User: The target is the sulfurtransferase TusA from Burkholderiales, and the binder is an antibody Fv.

Target sequence: MSASDATGGAGELPAHQHEVDATGLNCPLPILRAKKALAQMGSGDVLRVLTTDPNAVRDFQAFSRQTGNALLAQQSDDGRTAHFLRRR

Starting Fv: VH: EVQLVESGGGLVQPGGSLRLSCAASGFDPDFHRVHWVRQAPGKGLEWVASIITLLNIPYYADSVKGRFTISADTSKNTAYLQMNSLRAEDTAVYYCAREDYDDDHFKYRGFDYWGQGTLVTVSS VL: DIQMTQSPSSLSASVGDRVTITCRASQDIGNNLAWYQQKPGKAPKLLIYSADYLESGVPSRFSGSRSGTDFTLTISSLQPEDFATYYCQQIDSYNGAITFGQGTKVEIK

Co-folded model of the target and the binder:
Amino acid sequence: MSASDATGGAGELPAHQHEVDATGLNCPLPILRAKKALAQMGSGDVLRVLTTDPNAVRDFQAFSRQTGNALLAQQSDDGRTAHFLRRR
Amino acid sequence: EVQLVESGGGLVQPGGSLRLSCAASGFDPDFHRVHWVRQAPGKGLEWVASIITLLNIPYYADSVKGRFTISADTSKNTAYLQMNSLRAEDTAVYYCAREDYDDDHFKYRGFDYWGQGTLVTVSS
Amino acid sequence: DIQMTQSPSSLSASVGDRVTITCRASQDIGNNLAWYQQKPGKAPKLLIYSADYLESGVPSRFSGSRSGTDFTLTISSLQPEDFATYYCQQIDSYNGAITFGQGTKVEIK
Repeated sequence: MSASDATGGAGELPAHQHEVDATGLNCPLPILRAKKALAQMGSGDVLRVLTTDPNAVRDFQAFSRQTGNALLAQQSDDGRTAHFLRRR
Repeated sequence: EVQLVESGGGLVQPGGSLRLSCAASGFDPDFHRVHWVRQAPGKGLEWVASIITLLNIPYYADSVKGRFTISADTSKNTAYLQMNSLRAEDTAVYYCAREDYDDDHFKYRGFDYWGQGTLVTVSS
Repeated sequence: DIQMTQSPSSLSASVGDRVTITCRASQDIGNNLAWYQQKPGKAPKLLIYSADYLESGVPSRFSGSRSGTDFTLTISSLQPEDFATYYCQQIDSYNGAITFGQGTKVEIK
């Protein structure tokens, strides 16, 4: 399982080295943006992806399972969700 | 050099089944959604199904839900449309198409490449 | 689901005419609309995406525009190769559904 089960937790968020703003975008654009960004990152680096698409929580969980990039946390606040992915 | 090639069309009786294939080459399907679109003789375009191949998440038109299943085999760069419980109104040319995006402007581009189509005829 | 109402269903025109085809979306879709050209026996060809962006290799006589939920494809001076059927398409459906307009056949007068 990822560090988060589809909704944000109350714990400290992981440090991140890269960020993608995918707010205002709908499936599959946030996933494709994240995949593109992860491909340019070193193994072990953390990407923070910001989304507003309600489907993104499920989509990033599927993405993590399918690609092996670990989903460390998901935190939702006021219609926005941050997804933290560690490059495999 | 992007190509999509459909196969598996043919003549089938009502209630029968067919499986269509869409073989893709010249691009990484993980960065695209793949669609099936059909066109009955003399009629317009009708979207049938799509799959986000990277996530294995399918979508269906209401007219085919419960009868058709879209799937993808990423190791073969191929999408499939399993069509069951076929009806006369399913008679059409079936196209597969690639959905693309304009990275420079963060936009949907639409279906920039289409296959040649494969004919499915459902007749007694 | 989003419905795309395309008009007219057909029109007759002469070479050199200005041709205008419209599509109306049943709800706000932003600029997420594409236009296609289809000739008999061929797959559709993408002309315009995101309402007004011209696809590479498409002649500049084709243009698109949006006003709210109304979208327009314009051919400024019709050429012999433009006699075809044209479709609009809503492209961004967060529930996964994609819809085409019913098409507009452009015929020689």

What is the site like?

Expert: It spans loop residues L25 to P28 and P54, plus helical surfaces within L29 to K36 and N55 to T67. Numbering is sequential along each chain. H: and L: mark the antibody's heavy and light chains, and unprefixed residues are the target's. All structures and binding outcomes here are computational estimates, with nothing measured. Each candidate is compared with the template, the best design so far.

User: What happens with H:P29->S, H:R33->W and H:D103->E?

Expert: H:P29 has no steady contact, H:R33 hydrogen-bonds to the C27 backbone, and H:D103 forms a salt bridge with K36. The modelled interface deteriorates sharply, and no reliable pose emerges. Disturbing both polar links may be responsible.

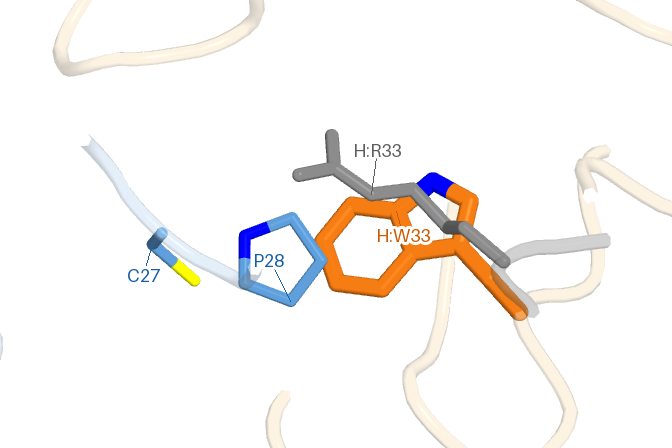
H:R33->W near C27 and P28, with old side chains gray, new ones orange and target residues blue. Only one of the repeated predictions is pictured each time, with dashes for its possible hydrogen bonds; the discussion ignores those that don't recur across predictions.

User: And H:D30->E, H:I52->V and H:Y108->L?

Expert: H:D30 grazes L32 and K35, and H:I52 rests on P28. H:Y108 lies against L29 and hydrogen-bonds to the N26 and C27 backbone. The calculation strongly disfavors this candidate. H:E30 gains a salt bridge with K35 and both hydrophobic contacts persist, but leucine lacks tyrosine's hydroxyl, and the lost hydrogen bonds may outweigh that gain.

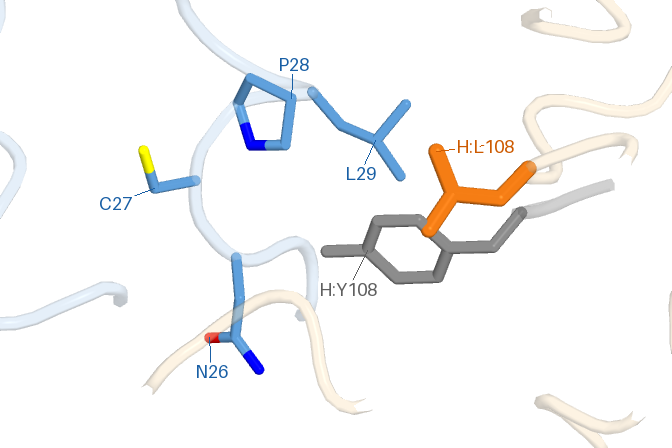
H:Y108->L beside N26 to L29.

User: What about H:D28->E, H:D30->N, H:E99->Q and L:Y94->F?

Expert: H:D28 and H:D30 brush K35, H:E99 brushes P28, and L:Y94 bonds to N55 through its backbone. The modelled interface deteriorates. H:E28 and H:Q99 lose contact, H:N30 stays marginal, and L:F94 loses the hydrogen bond. Since that bond uses the backbone, the loop may have shifted.

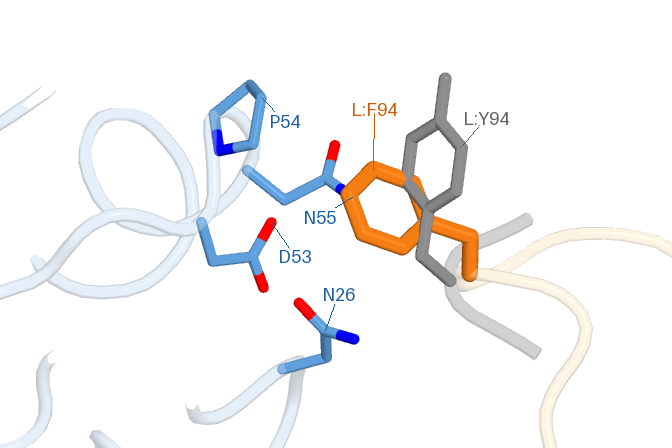
L:Y94->F near N26, D53, P54 and N55.

User: How do H:H32->I, H:R33->F, H:L55->M and H:F106->K fare?

Expert: H:H32 has no steady partner, H:R33 bonds to C27, H:L55 nestles among I31, D59, A62 and F63, and H:F106 leans on the target's R33. This set is heavily disfavored by the calculation, with no dependable pose. Possible causes include the lost hydrogen-bond donor and a lysine placed near a target arginine.

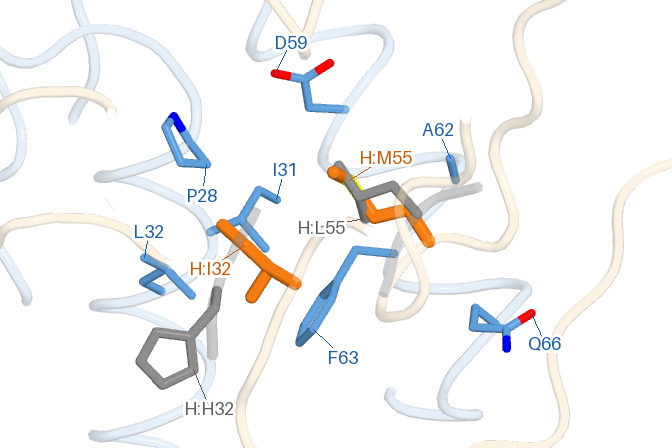
H:L55->M and H:H32->I with I31, L32, D59, A62 and F63.

User: Suppose we take H:I52->F, H:Y59->L and L:D92->N.

Expert: H:I52 sits on P28, while H:Y59 skims C27 and R58 and L:D92 skims N26. The modelled interface is essentially unchanged, so the starting design remains the template. H:F52 reaches I31 and L32 as well, H:L59 loses contact, and L:N92 stays peripheral. Gains and losses may cancel.

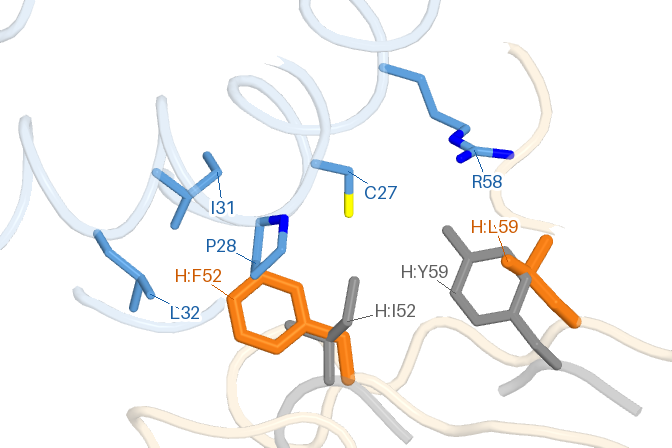
H:I52->F and H:Y59->L around P28, I31, L32 and R58.

User: What of H:F31->I, H:R109->K, L:Y94->I and L:G96->Q?

Expert: H:F31 lies against K35 and K36, L:Y94 has its backbone bond to N55, and the other two make no steady contact. The modelled interface improves, and all four mutations enter the template.

H:I31 moves onto L32, and L:I94 adds packing on P54 while keeping the N55 bond. L:Q96 rests against C27 and hydrogen-bonds to its backbone, which glycine has no side chain to do. L:S93 now meets N26, H:I52 leaves P28, and H:K109 stays off the target. A closer light-chain fit plausibly helps, though no mutation is isolated.

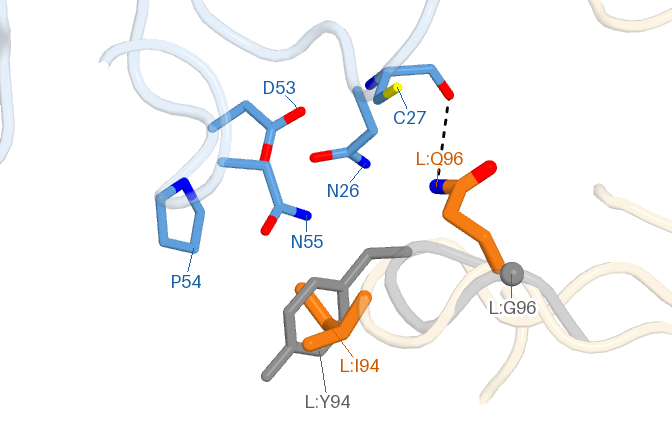
L:Y94->I and L:G96->Q beside N26, C27, P54 and N55.

User: From there, what about H:L54->K, H:Y59->F, L:S93->E and L:I94->L?

Expert: H:L54 contacts K35 and F63, H:Y59 now hydrogen-bonds to R58, L:S93 touches N26, and L:I94 holds P54 and N55. The calculation disfavors this by a wide margin and finds no convincing pose. Lysine may be repelled by K35, and phenylalanine lacks the hydroxyl for R58.

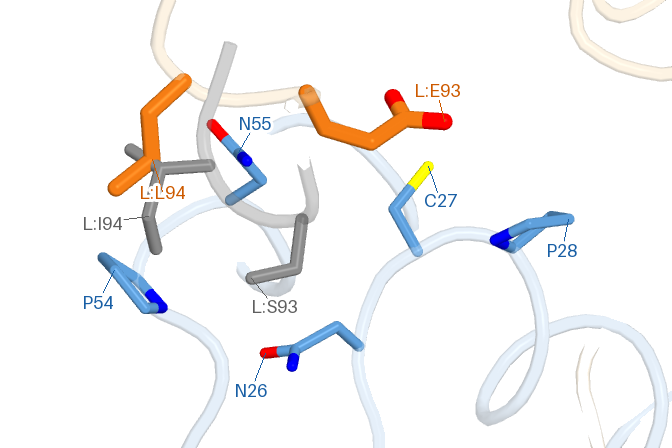
L:I94->L and L:S93->E, overlaid on the earlier design's pose, near N26, P54 and N55.

User: And H:D28->W, H:Y101->I and L:I94->T?

Expert: H:D28 grazes K35, H:Y101 covers P28, L29 and L32, and L:I94 engages P54 and N55. The modelled interface deteriorates. H:I101 keeps only L29, H:W28 and L:T94 have no steady contact, and L:S93 leaves N26. H:D30 gains a salt bridge with K35 and H:I31 reaches the target's I31, but these apparently cannot offset the lost hydrophobic coverage.

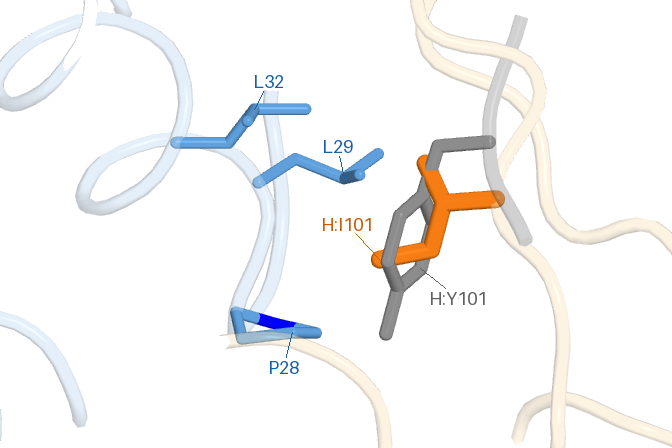
H:Y101->I against P28, L29 and L32.

User: How about H:L54->I, H:L55->I and H:Y59->N?

Expert: The leucines share F63, with H:L54 also on K35 and H:L55 on I31, D59 and A62. H:Y59 bonds to R58. The calculation shows no real preference, so the template stays. Both isoleucines preserve the packing, H:I54 adds T67, and H:I52 regains P28, perhaps balancing the bond that the shorter H:N59 loses.

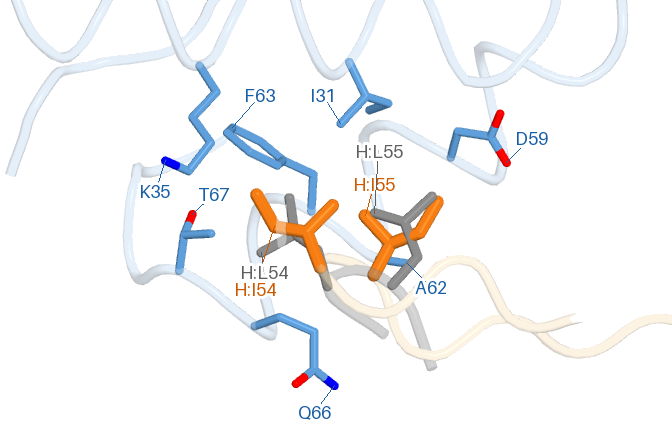
H:L55->I and H:L54->I among I31, K35, D59, A62, F63 and T67.

User: What comes of H:D30->F, H:L54->T and H:Y101->E?

Expert: H:D30 only brushes K35, whereas H:L54 packs against K35 and F63, and H:Y101 against P28, L29 and L32. A large deterioration of the modelled interface follows, leaving no trustworthy pose. Threonine and glutamate are probably poor substitutes on such nonpolar surfaces.

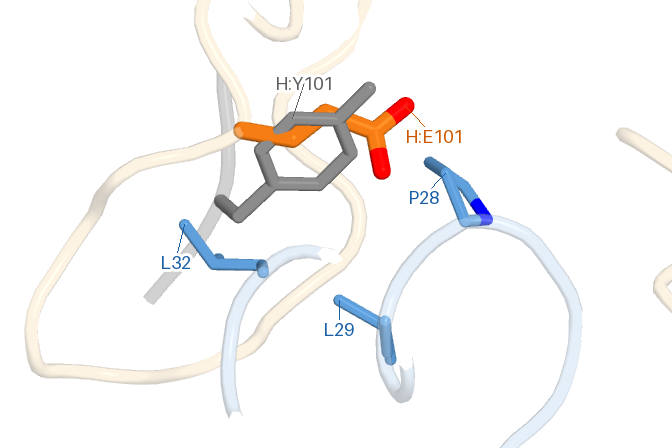
H:Y101->E near P28, L29 and L32.

User: And H:V34->I, H:D104->E and H:F106->G?

Expert: Only H:F106 has steady contacts, with L25 and R33. This candidate is favored by the calculation and becomes the template, with all three mutations. H:I34 stays off the target, while H:E104 and H:G106 just graze R33, the glycine also skimming L25 and L29. H:D103 gains a backbone hydrogen bond to R33. Removing the ring may let the loop settle, although the three effects cannot be separated.

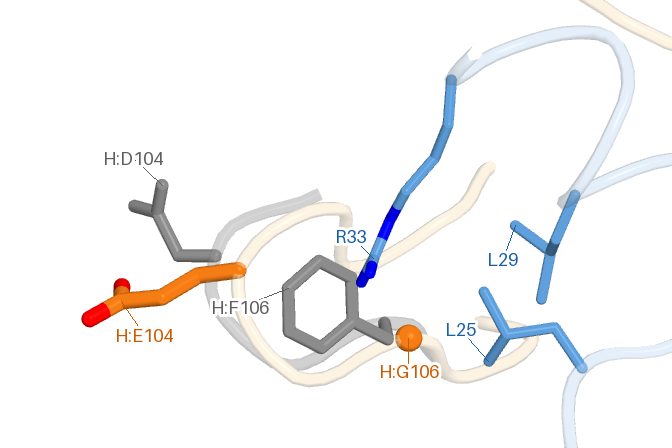
H:F106->G and H:D104->E near L25, L29 and R33.

User: What do H:L54->I, H:Y101->D and H:Y108->N do?

Expert: H:L54 meets K35 and F63, H:Y101 spans P28, L29 and L32, and H:Y108 bonds to the C27 backbone. The calculation disfavors the combination. H:I54 and H:N108 keep those contacts, but H:D101 retains only L29, and L:S93 and L:Q96 lose hydrogen bonds to N26 and C27. A small charged residue on a hydrophobic patch is the likeliest problem.

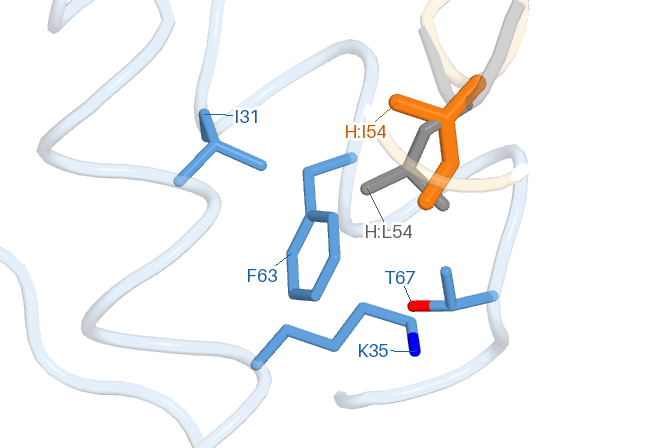
H:L54->I with I31, K35, F63 and T67.

User: What if H:L54->I comes with H:N56->Y and H:D103->G?

Expert: H:L54 has its K35 and F63 contacts, H:N56 skims Q66, and H:D103 links to R33 and K36. Here the modelled interface deteriorates greatly. H:I54 and H:Y56 change little locally, but H:G103 loses both links, and the light chain loosens at N26, C27 and P54. The acid may anchor the wider pose.

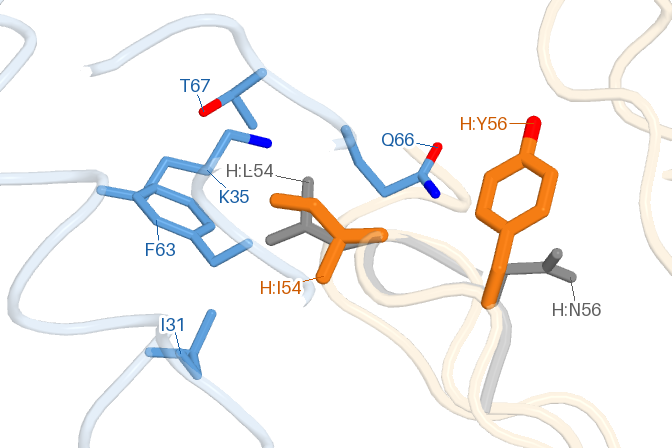
H:L54->I and H:N56->Y near K35, F63 and Q66.

User: Consider H:I31->F, H:L55->M, H:N56->I and H:I57->H.

Expert: H:I31 touches L32, H:L55 fits among I31, D59, A62 and F63, H:N56 skims Q66, and H:I57 rests on R58. They are strongly disfavored by the calculation. H:F31 adds K35, H:H57 bonds to D59, and H:I56 stays marginal. However, H:M55 trades F63 for P28, H:L54 leaves K35, and L:I94 loses P54 and N55. The new contacts may come at the cost of shifting the binder.

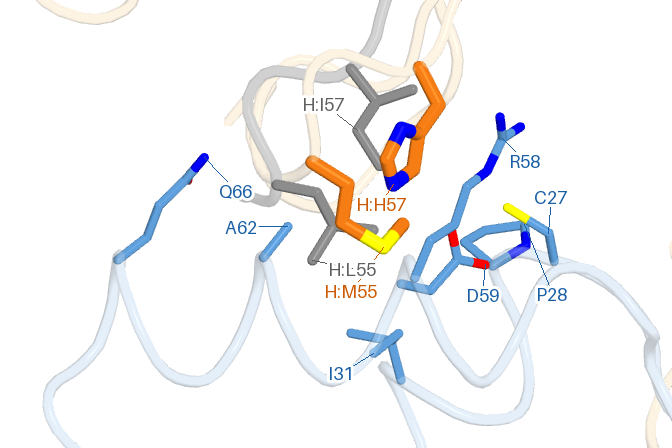
H:L55->M and H:I57->H around P28, I31, R58, D59 and A62.

User: What about H:D28->Y, H:D30->I and H:L55->R?

Expert: The aspartates lightly touch K35 and L32 respectively, while H:L55 occupies its hollow by I31 and F63. The modelled interface deteriorates severely, with no credible pose. Arginine is probably too long and polar for that spot, even with D59 nearby.

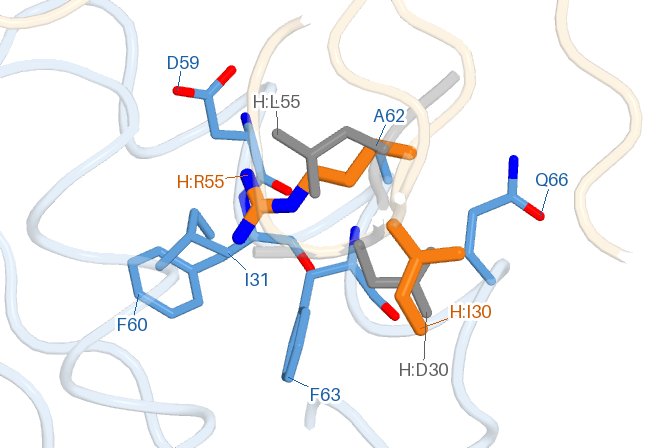
H:L55->R and H:D30->I, overlaid on the earlier design's pose, near I31, D59, A62 and F63.

User: And H:L54->F, H:L55->M and H:D103->G?

Expert: The leucines cover the surface around I31, K35 and F63, and H:D103 holds R33 and K36. The calculation heavily disfavors this trio. H:M55 keeps leucine's partners, H:F54 swaps K35 for I31, and H:Y108 gains a bond to N26. But H:G103 loses both links and L:I94 leaves P54, again suggesting that the acid matters.

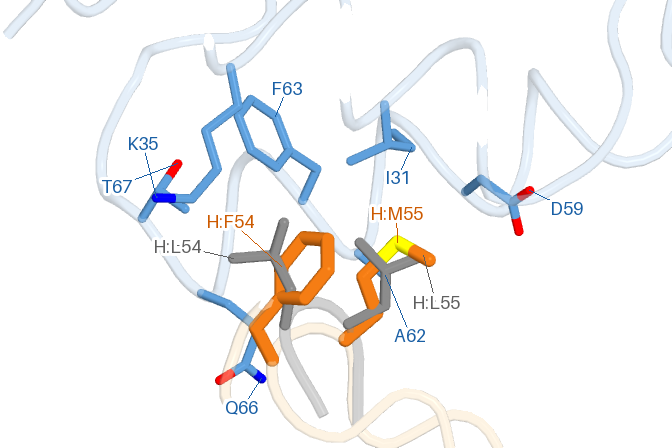
H:L55->M and H:L54->F among I31, K35, D59, A62 and F63.

User: How do H:L54->T, H:N56->L, H:G106->F and L:Q96->L turn out?

Expert: H:L54 packs against K35 and F63, H:N56 and H:G106 make glancing contacts, and L:Q96 bonds to C27. The result is a steep deterioration of the modelled interface. H:L56 settles on Q66, H:F106 on L32 and R33, and H:I57 on D59. Yet H:T54 loses its packing, L:L96 touches C27 without bonding, H:D103 loses its R33 bond, and L:I94 leaves P54. Added hydrophobic contact apparently cannot replace these interactions.

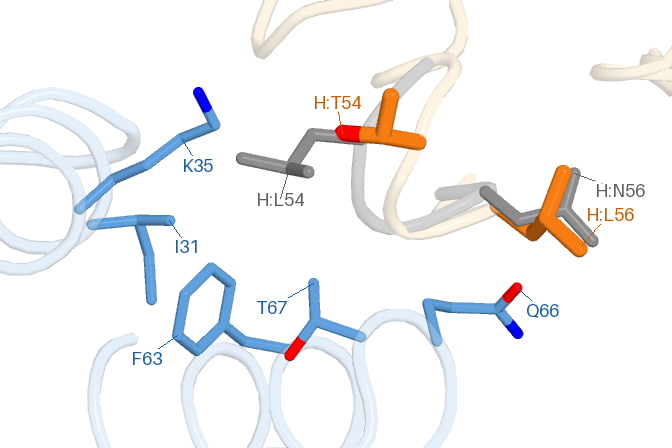
H:L54->T and H:N56->L near K35, F63 and Q66.

User: What about H:L54->I, H:P58->Q and L:A97->R?

Expert: H:L54 lies on K35 and F63, and the other two have no steady contact. The modelled interface improves, and all three are carried forward. H:I54 adds T67, H:Q58 and L:R97 stay off the target, and L:S93 loses a hydrogen bond to N26. The contacts do not fully explain the gain, since H:I54 also appears in neutral and disfavored candidates.

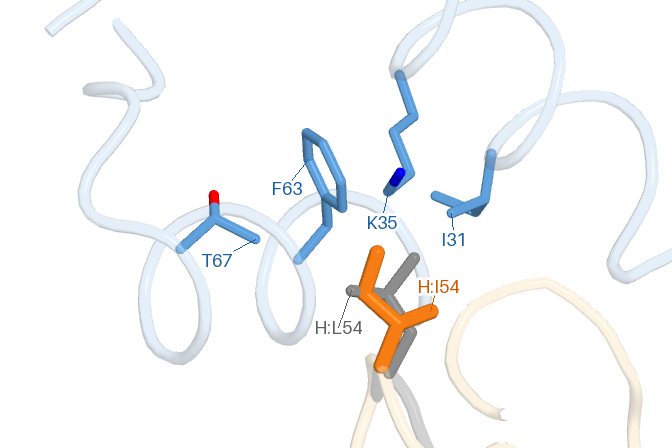
H:L54->I against I31, K35, F63 and T67.

User: Which design is best overall?

Expert: That last candidate, which the calculation favors by a large margin over the start, with a confidently predicted interface.

Final Fv: VH: EVQLVESGGGLVQPGGSLRLSCAASGFDPDIHRIHWVRQAPGKGLEWVASIITILNIQYYADSVKGRFTISADTSKNTAYLQMNSLRAEDTAVYYCAREDYDDEHGKYKGFDYWGQGTLVTVSS VL: DIQMTQSPSSLSASVGDRVTITCRASQDIGNNLAWYQQKPGKAPKLLIYSADYLESGVPSRFSGSRSGTDFTLTISSLQPEDFATYYCQQIDSINQRITFGQGTKVEIK

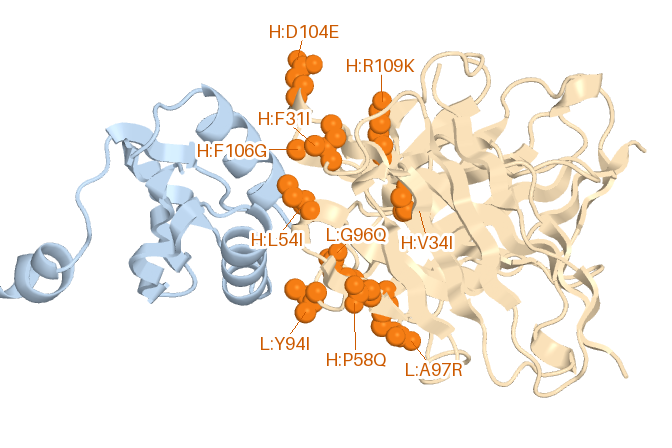
The final complex, with the target pale blue, the binder pale orange and side chains that differ from the start as orange spheres.

User: So what does this target want from a binder?

Expert: The predictions favor branched hydrophobic side chains on the helices: H:I31 on L32 and K35, H:I54 on K35, F63 and T67, leucine or isoleucine at H:55 among I31, D59, A62 and F63, and H:I57 on R58. They also favor the broad ring of H:Y101 over P28, L29 and L32, and L:I94 on P54 with its backbone bonded to N55.

The favored polar anchors are H:D103, paired with R33 and K36, and H:Y108 and L:Q96, both bonded to the C27 backbone. A ring at H:106 appears dispensable.

Candidates are disfavored when they carry polar or charged residues at H:54 or H:55, methionine at H:55, aromatics at H:33, or any tested replacement of H:Y101 or H:D103. Because the mutations come in groups, these preferences remain inferences.